# Editing a minibinder against a MarR-family regulator

Target, a MarR-family DNA-binding transcriptional regulator from Pseudonocardiaceae: MASDEQPGGRAELLAAIENAARISAGRGVFFHQAVANRLGINTSDLNCLNILQLSGPLTAGQLAERAGLTKGGAITAALDRMERAGLVERERDPGDRRRTIIRHTQEALDRIAPLMPAEPWQEVYSHFTDAELRTILEYTERSSEAARICVERLLGT

Starting binder, 63 residues: SPMTEQEKSLLKALAYVLNFAITSGQSDEIINEIKEIMKLVKEGKEDVDDLFARGYQVFERMT

Backbone model:
């Protein structure tokens, strides 16, 4: 079963994929907001925590650049909120005057883990073979690249 | 008084919901319901967690 079985079937399938993606994105917006609300921060702050989780400790400047918080005072405000919430620590670089290293706390890990349960996703993956999952991965990566291209064209870079 | 960070973030989520409703051709009744929730968030007199749940339920009714 390698081809379209009806004239117009491909167009309907592509529209269904696009509609499903819009619904999924909307649910993602609410999920990320719900997690941030439980932590007492905003979704931009939560993104900073994700960056620290993936890369380990960073300077405030490195975190600001990766998080897109380079505009006046944005990173400082985010760090203040996250520190008040107990989610990050600031550490002065030994021997240097103004270098601050940012790391997430163990409290952050303990509070976030139960908010992001794996079971719903394990159930999703159980419906697919490895070959199907590889196809899904390729689609996901190509879609992400297409989105990046579209954003950059709108920004004029 | 100034809006909390939670209220500001909820307005961003509701803006997504409003755009989804408009571009999906939803009824004026649904669109007005979303706008009313946004108004209540800006007024700051109701529980933000309740307003979050209402916004999410409106979104799910459209799906």
């Amino acid at each position: 079963m390698a081809s379209d079985e009806q004239p117009g079937g491909r167009a309907e399938l592509l529209a269904a994929i696009e509609n499903a993606a819009r619904i999924s994105a909307g649910r993602g917006v609410f999920f990320h907001q719900a997690v941030a609300n439980r932590l007492g921060i905003n979704t931009s702050d939560l993104n900073c925590l994700n960056i620290l989780q993936l890369s380990g400790p960073l300077t405030a400047g490195q975190l600001a650049e990766r998080a897109g918080l380079t505009k006046g005072g944005a990173i400082t405000a985010a760090l203040d909120r996250m520190e008040r919430a107990g989610l990050v620590e600031r550490e002065r670089d030994p021997g240097d005057r103004r270098r601050t290293i940012i790391r997430h706390t163990q409290e952050a890990l303990d509070r976030i883990a139960p908010l992001m349960p794996a079971e719903p996703w394990q159930e999703v993956y159980s419906h697919f073979t490895d070959a199907e999952l590889r196809t899904i991965l390729e689609y996901t990566e190509r879609s992400s690249e297409a989105a990046r291209i579209c954003v950059e064209r709108l920004l004029g870079t | 008084s100034p809006m909390t960070e939670q209220e500001k973030s909820l307005l961003k989520a509701l803006a997504y919901v409003l755009n989804f409703a408009i571009t999906s051709g939803q009824s004026d009744e649904i669109i007005n319901e979303i706008k009313e929730i946004m108004k209540l968030v800006k007024e700051g007199k109701e529980d933000v967690d309740d307003l979050f749940a209402r916004g999410y339920q409106v979104f799910e009714r459209m799906t």

The site is mostly helical, running from target R22 past F30 and Q33 into a loop containing N42. The binder meets it with helices 1 and 3. Every structure and binding outcome here comes from computation rather than experiment.

## F52->N

Q: Does F52->N give better predicted affinity than the starting design has?

A: Yes, far better. On binder helix 3, phenylalanine rests against target F30, Q33 and A34. Asparagine keeps the Q33 contact and hydrogen bonds to the F30 backbone. Elsewhere, binder E5 gains a salt bridge with target R81, and binder Q6 gains hydrogen bonds to target Q33 and G40, although binder Y16 and F20 each lose a contact. The smaller polar residue may let both helices settle better. N52 is carried forward.

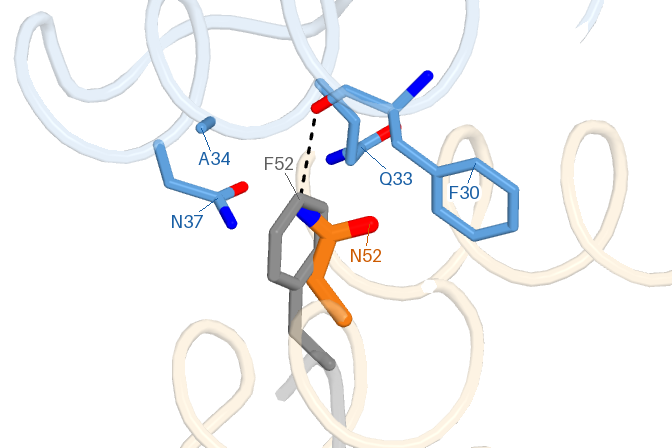
F52->N, with the old side chain gray, the new one orange, and target F30, Q33, A34 and N37 blue. Throughout, dashed lines are the polar contacts of just the one model drawn; the description keeps to bonds found in a majority of the models.

## F59->Y

Q: Would the F59->Y variant be expected to bind less well than the best design so far?

A: No, comparable binding is expected. On helix 3, phenylalanine touches target I23, G26, R27 and F30. Tyrosine keeps G26 and F30, exchanging the other packing for hydrogen bonds to the backbone of target R22 and I23. The trade appears even, and F59 stays.

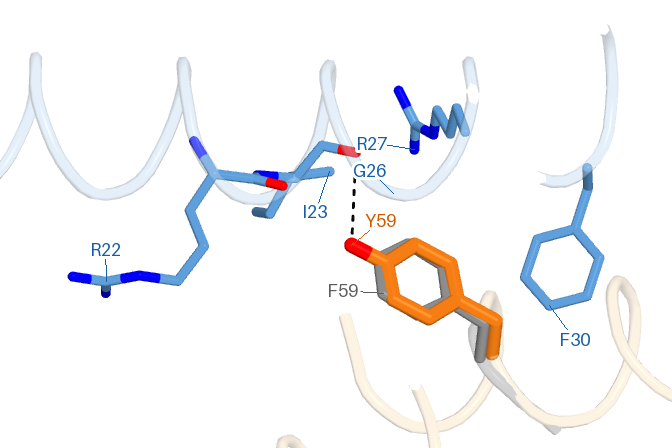
F59->Y beside target R22, I23, G26, R27 and F30.

## E5->S

Q: Is the E5->S variant predicted to be a stronger binder than the best design so far?

A: No, about equivalent. Early in helix 1, glutamate hydrogen bonds to target N42 and pairs with target R81. Serine touches both without those bonds, and binder Q6 rearranges its contacts. The salt bridge seems to add little, perhaps because water competes for the charges. E5 stays.

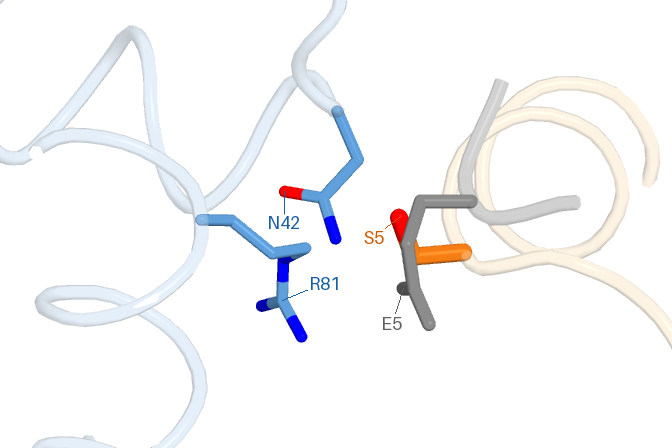
E5->S beside target N42 and R81.

## S24->D

Q: Does S24->D give better predicted affinity than the best design so far has?

A: Yes, better predicted affinity. Serine at this helix 1 position has no lasting contact with the target, whereas aspartate forms a salt bridge with target R22. Giving that arginine a negative partner probably explains the gain. D24 is carried forward with N52.

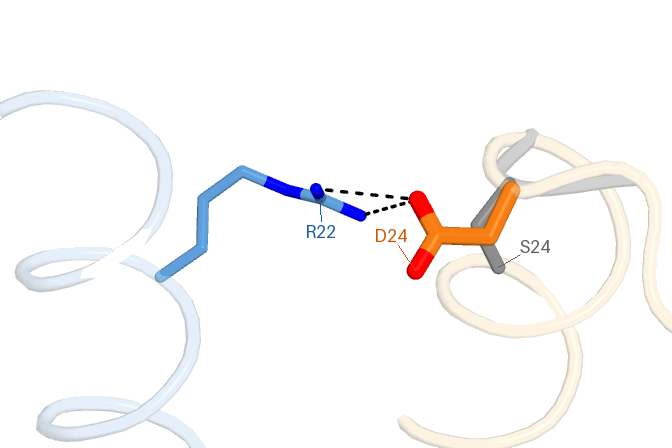
S24->D beside target R22.

## F20->W

Q: Would the F20->W variant be expected to bind less well than the best design so far?

A: No, better binding is expected. Both rings lie against target R22, one helical turn from binder D24. Tryptophan's broader, electron-rich face may suit the positive arginine better, enough to outweigh binder F59 losing touch with target I23. W20 joins D24 and N52.

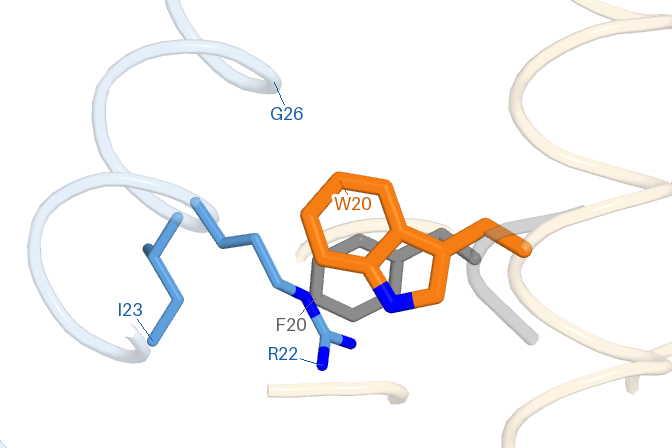
F20->W with target R22, I23 and G26.

## W20->Y

Q: Is the W20->Y variant predicted to be a stronger binder than the best design so far?

A: No, weaker. Tyrosine still meets target R22, and binder F59 regains target I23, so the contacts alone do not explain the drop. Since tryptophan outperforms both single-ring residues, ring area plausibly matters. W20 stays.

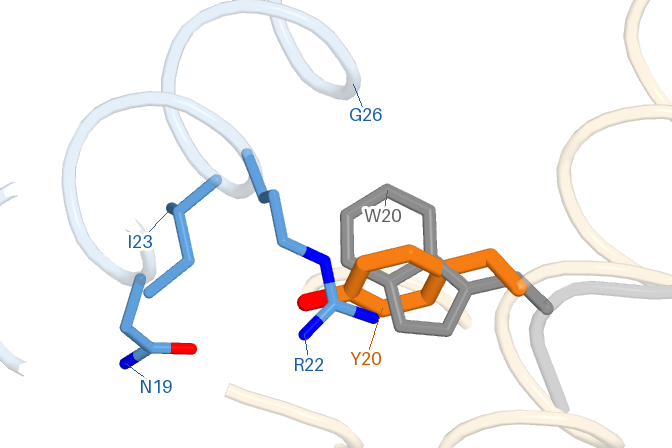
W20->Y with target N19, R22, I23 and G26.

## F59->D

Q: Does F59->D give better predicted affinity than the best design so far has?

A: No, far poorer predicted affinity. Phenylalanine covers target G26, R27 and F30, while the aspartate variant cannot be placed reliably on the target. Given that tyrosine is tolerated, this patch probably needs a ring, and a small charged group would be costly to bury there. F59 stays.

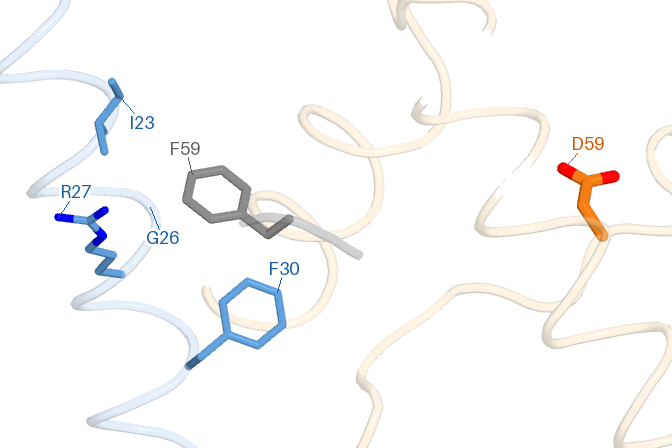
F59->D, overlaid on the earlier design's pose, with target I23, G26, R27 and F30.

## N52->H

Q: Would the N52->H variant be expected to bind less well than the best design so far?

A: Yes, much weaker binding is expected. Histidine retains the hydrogen bond to the target F30 backbone but, like phenylalanine, presses against F30, Q33 and A34. Binder Q6, S9 and L10 each lose a packing contact. A ring here may prop helix 1 away from the target. N52 stays.

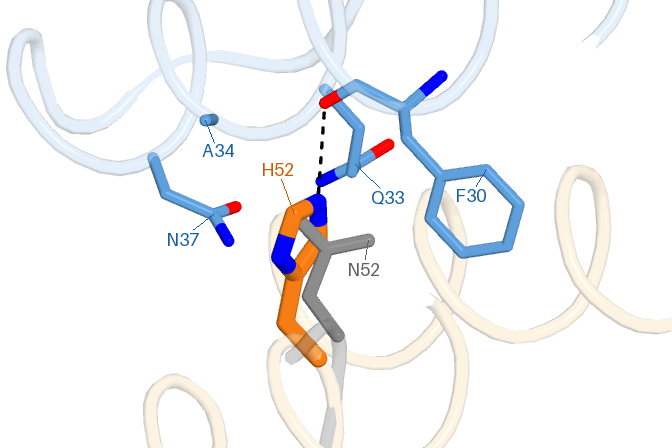
N52->H near target F30, Q33, A34 and N37.

## Q6->N

Q: Is the Q6->N variant predicted to be a stronger binder than the best design so far?

A: No, far weaker. From helix 1, glutamine lies along target N37, G40 and I41 and hydrogen bonds to the backbone of the latter two. Asparagine bonds to N37 and I41 but loses the packing and the bonds to target G40 and Q33. Being one carbon shorter, it probably cannot span this stretch. Q6 stays.

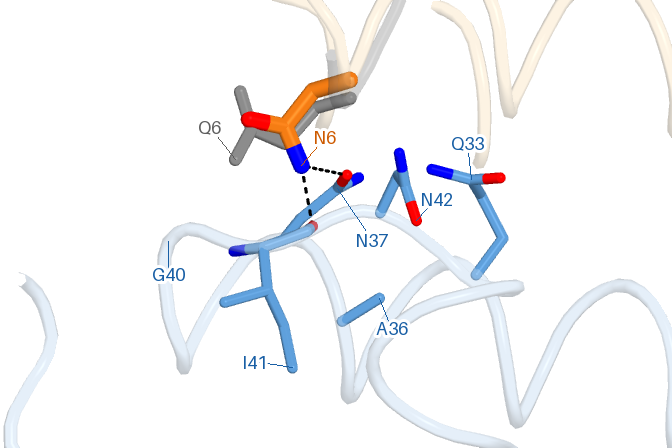
Q6->N among target Q33, A36, N37, G40, I41 and N42.

## L10->I

Q: Does L10->I give better predicted affinity than the best design so far has?

A: No, far poorer predicted affinity. Both residues touch target Q33 and hydrogen bond to it through their own backbone. The difference appears nearby on helix 1: binder S9 gains a bond to target T43, but binder Q6 loses interactions with target Q33, N37 and I41. Isoleucine branches closer to the backbone, which may shift the helix. L10 stays.

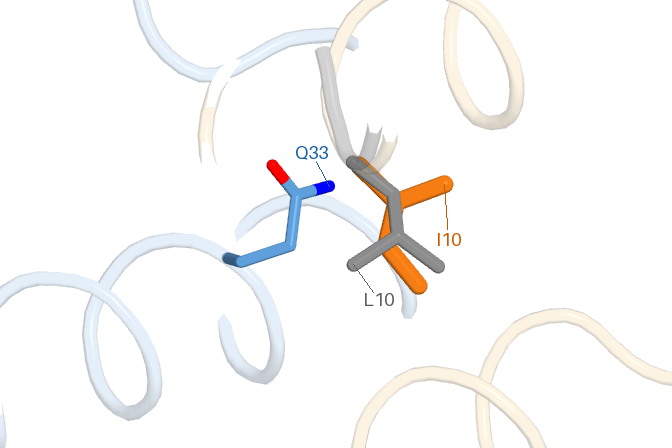
L10->I next to target Q33.

## L14->Y

Q: Would the L14->Y variant be expected to bind less well than the best design so far?

A: Yes, much weaker binding is predicted. This helix 1 leucine only grazes target F30, and tyrosine finds no consistent target partner. Binder Q6 loses its bond to target I41, and binder D49 its packing against target N37. Losses on both helices suggest that the bulkier residue disturbs how they fit together. L14 stays.

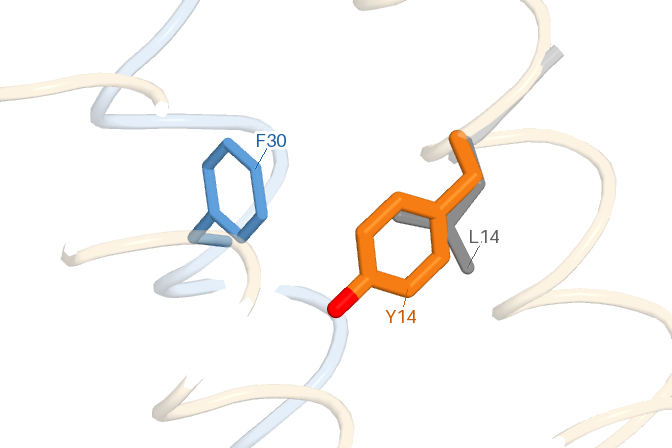
L14->Y near target F30.

## G55->A

Q: Is the G55->A variant predicted to be a stronger binder than the best design so far?

A: No, weaker. Glycine on helix 3 just brushes target F30, while alanine makes firmer contact with it. The added methyl may crowd a space that the target's ring needs, though no lost contact confirms this. G55 stays.

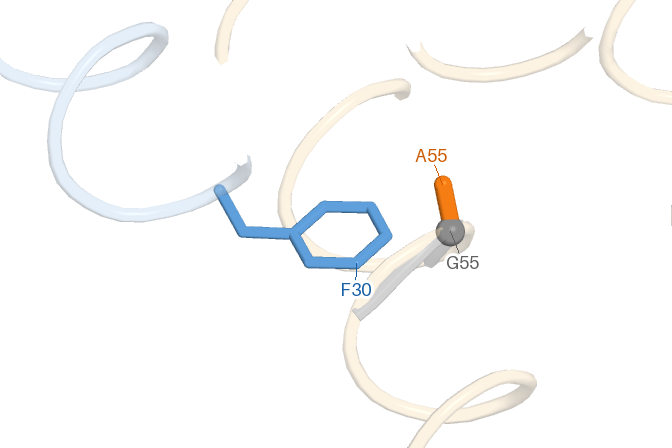
G55->A next to target F30.

## S9->Y

Q: Does S9->Y give better predicted affinity than the best design so far has?

A: No, poorer predicted affinity. Serine on helix 1 hydrogen bonds to target Q33 and the T43 backbone. Tyrosine gives up both bonds and leans on target N42 and S44, while binder Q6 loses packing against target G40 and I41. The ring seems too large for this polar corner. S9 stays.

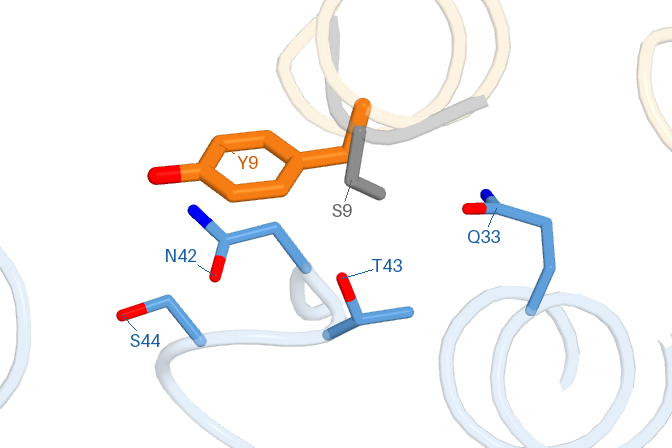
S9->Y among target Q33, N42, T43 and S44.

## L10->F

Q: Would the L10->F variant be expected to bind less well than the best design so far?

A: Yes, much weaker binding is expected. Leucine fits against target Q33, but phenylalanine yields no trustworthy bound arrangement, so its contacts are unknown. The space is probably too tight for a rigid ring. L10 stays.

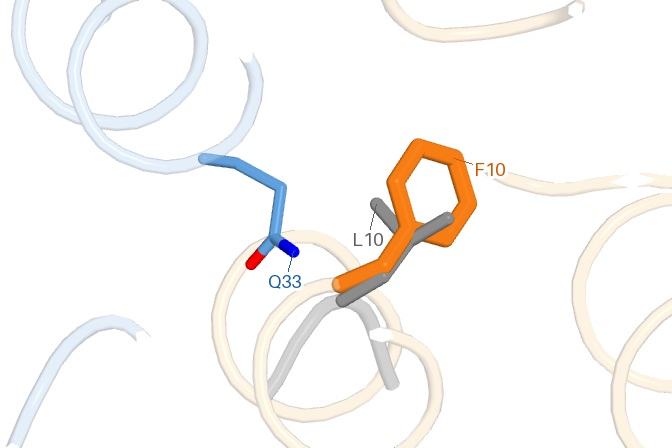
L10->F, superimposed on the earlier design's pose, with target Q33.

## L10->M

Q: Is the L10->M variant predicted to be a stronger binder than the best design so far?

A: No, weaker. Methionine preserves leucine's contacts with target Q33, yet binder Q6 loses its bonds to the target G40 and I41 backbone. A flexible chain may adapt better than isoleucine or phenylalanine while still missing leucine's shape. L10 stays.

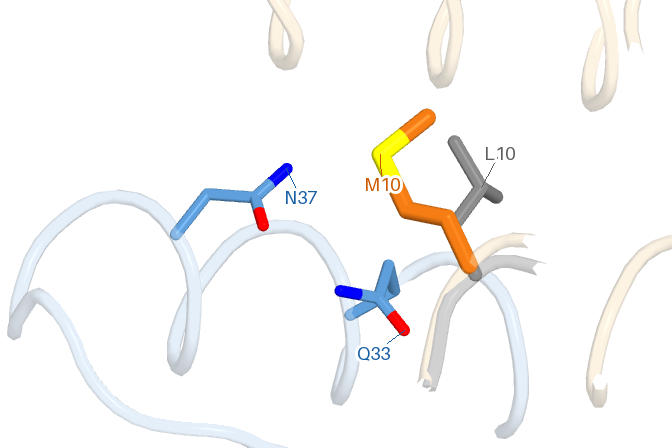
L10->M beside target Q33 and N37.

## N52->S

Q: Does N52->S give better predicted affinity than the best design so far has?

A: No, far poorer predicted affinity. Serine bonds to target Q33 in place of the F30 backbone, and binder Q6 and S9 lose their own bonds to Q33. New packing around target I23 and G26 does not compensate. Smallness alone seems insufficient: asparagine apparently offers the reach without a ring's bulk. N52 stays.

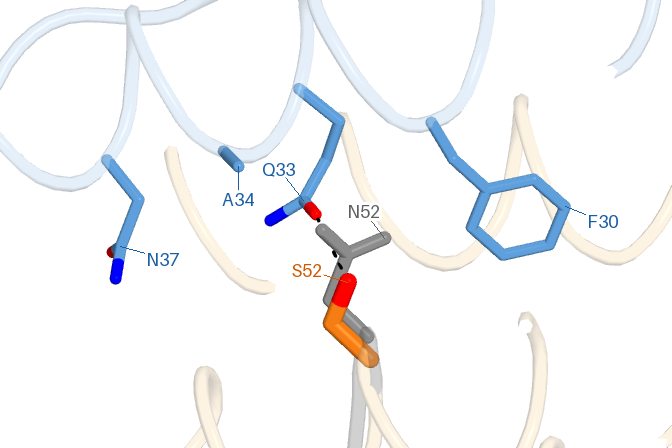
N52->S with target F30, Q33, A34 and N37.

## Q6->I

Q: Would the Q6->I variant be expected to bind less well than the best design so far?

A: Yes, weaker binding is predicted. Isoleucine keeps the packing against target N37, G40 and I41 but none of the hydrogen bonds. Its loss is milder than asparagine's, suggesting that packing matters here alongside bonding. Q6 stays.

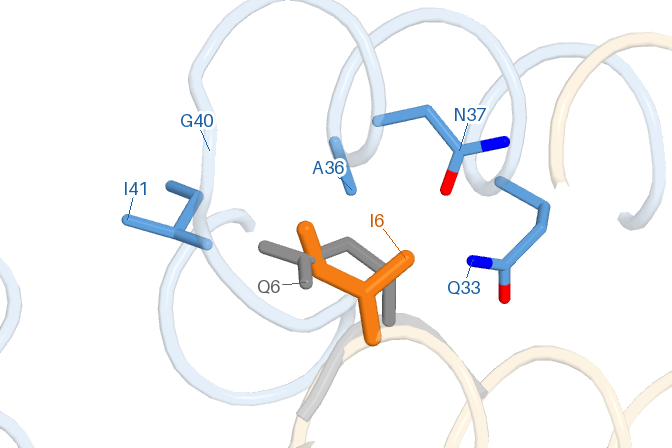
Q6->I among target Q33, A36, N37, G40 and I41.

## The resulting design

The best design overall carries F20->W + S24->D + F52->N and is predicted to bind far better than the start.

Its sequence: SPMTEQEKSLLKALAYVLNWAITDGQSDEIINEIKEIMKLVKEGKEDVDDLNARGYQVFERMT

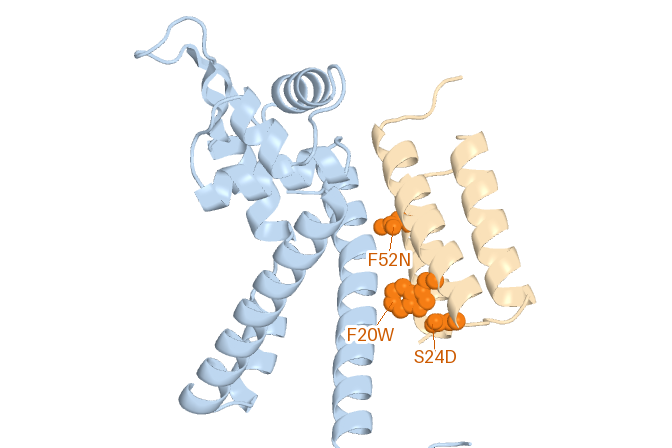
The whole final complex, target pale blue and binder pale orange, with the side chains changed from the start as orange spheres.

## What this target wants

At the centre, the predictions favor asparagine at binder position 52, bonding to the target F30 backbone, with glycine at 55 and phenylalanine or tyrosine at 59. At one end, target R22 is best met by binder W20 and D24, a broad ring and a negative charge. At the other, target Q33 and the G40 to T43 stretch favor a long amide at binder 6, a small hydroxyl at 9 and leucine at 10. The charge at binder 5 appears dispensable.

The predictions disfavor rings at binder 9, 10, 14 and 52, shorter side chains at 6 and 52, aspartate at 59, and even isoleucine or methionine at 10. Many of these edits disturb the contacts of binder Q6, so each edit is best judged across the whole interface.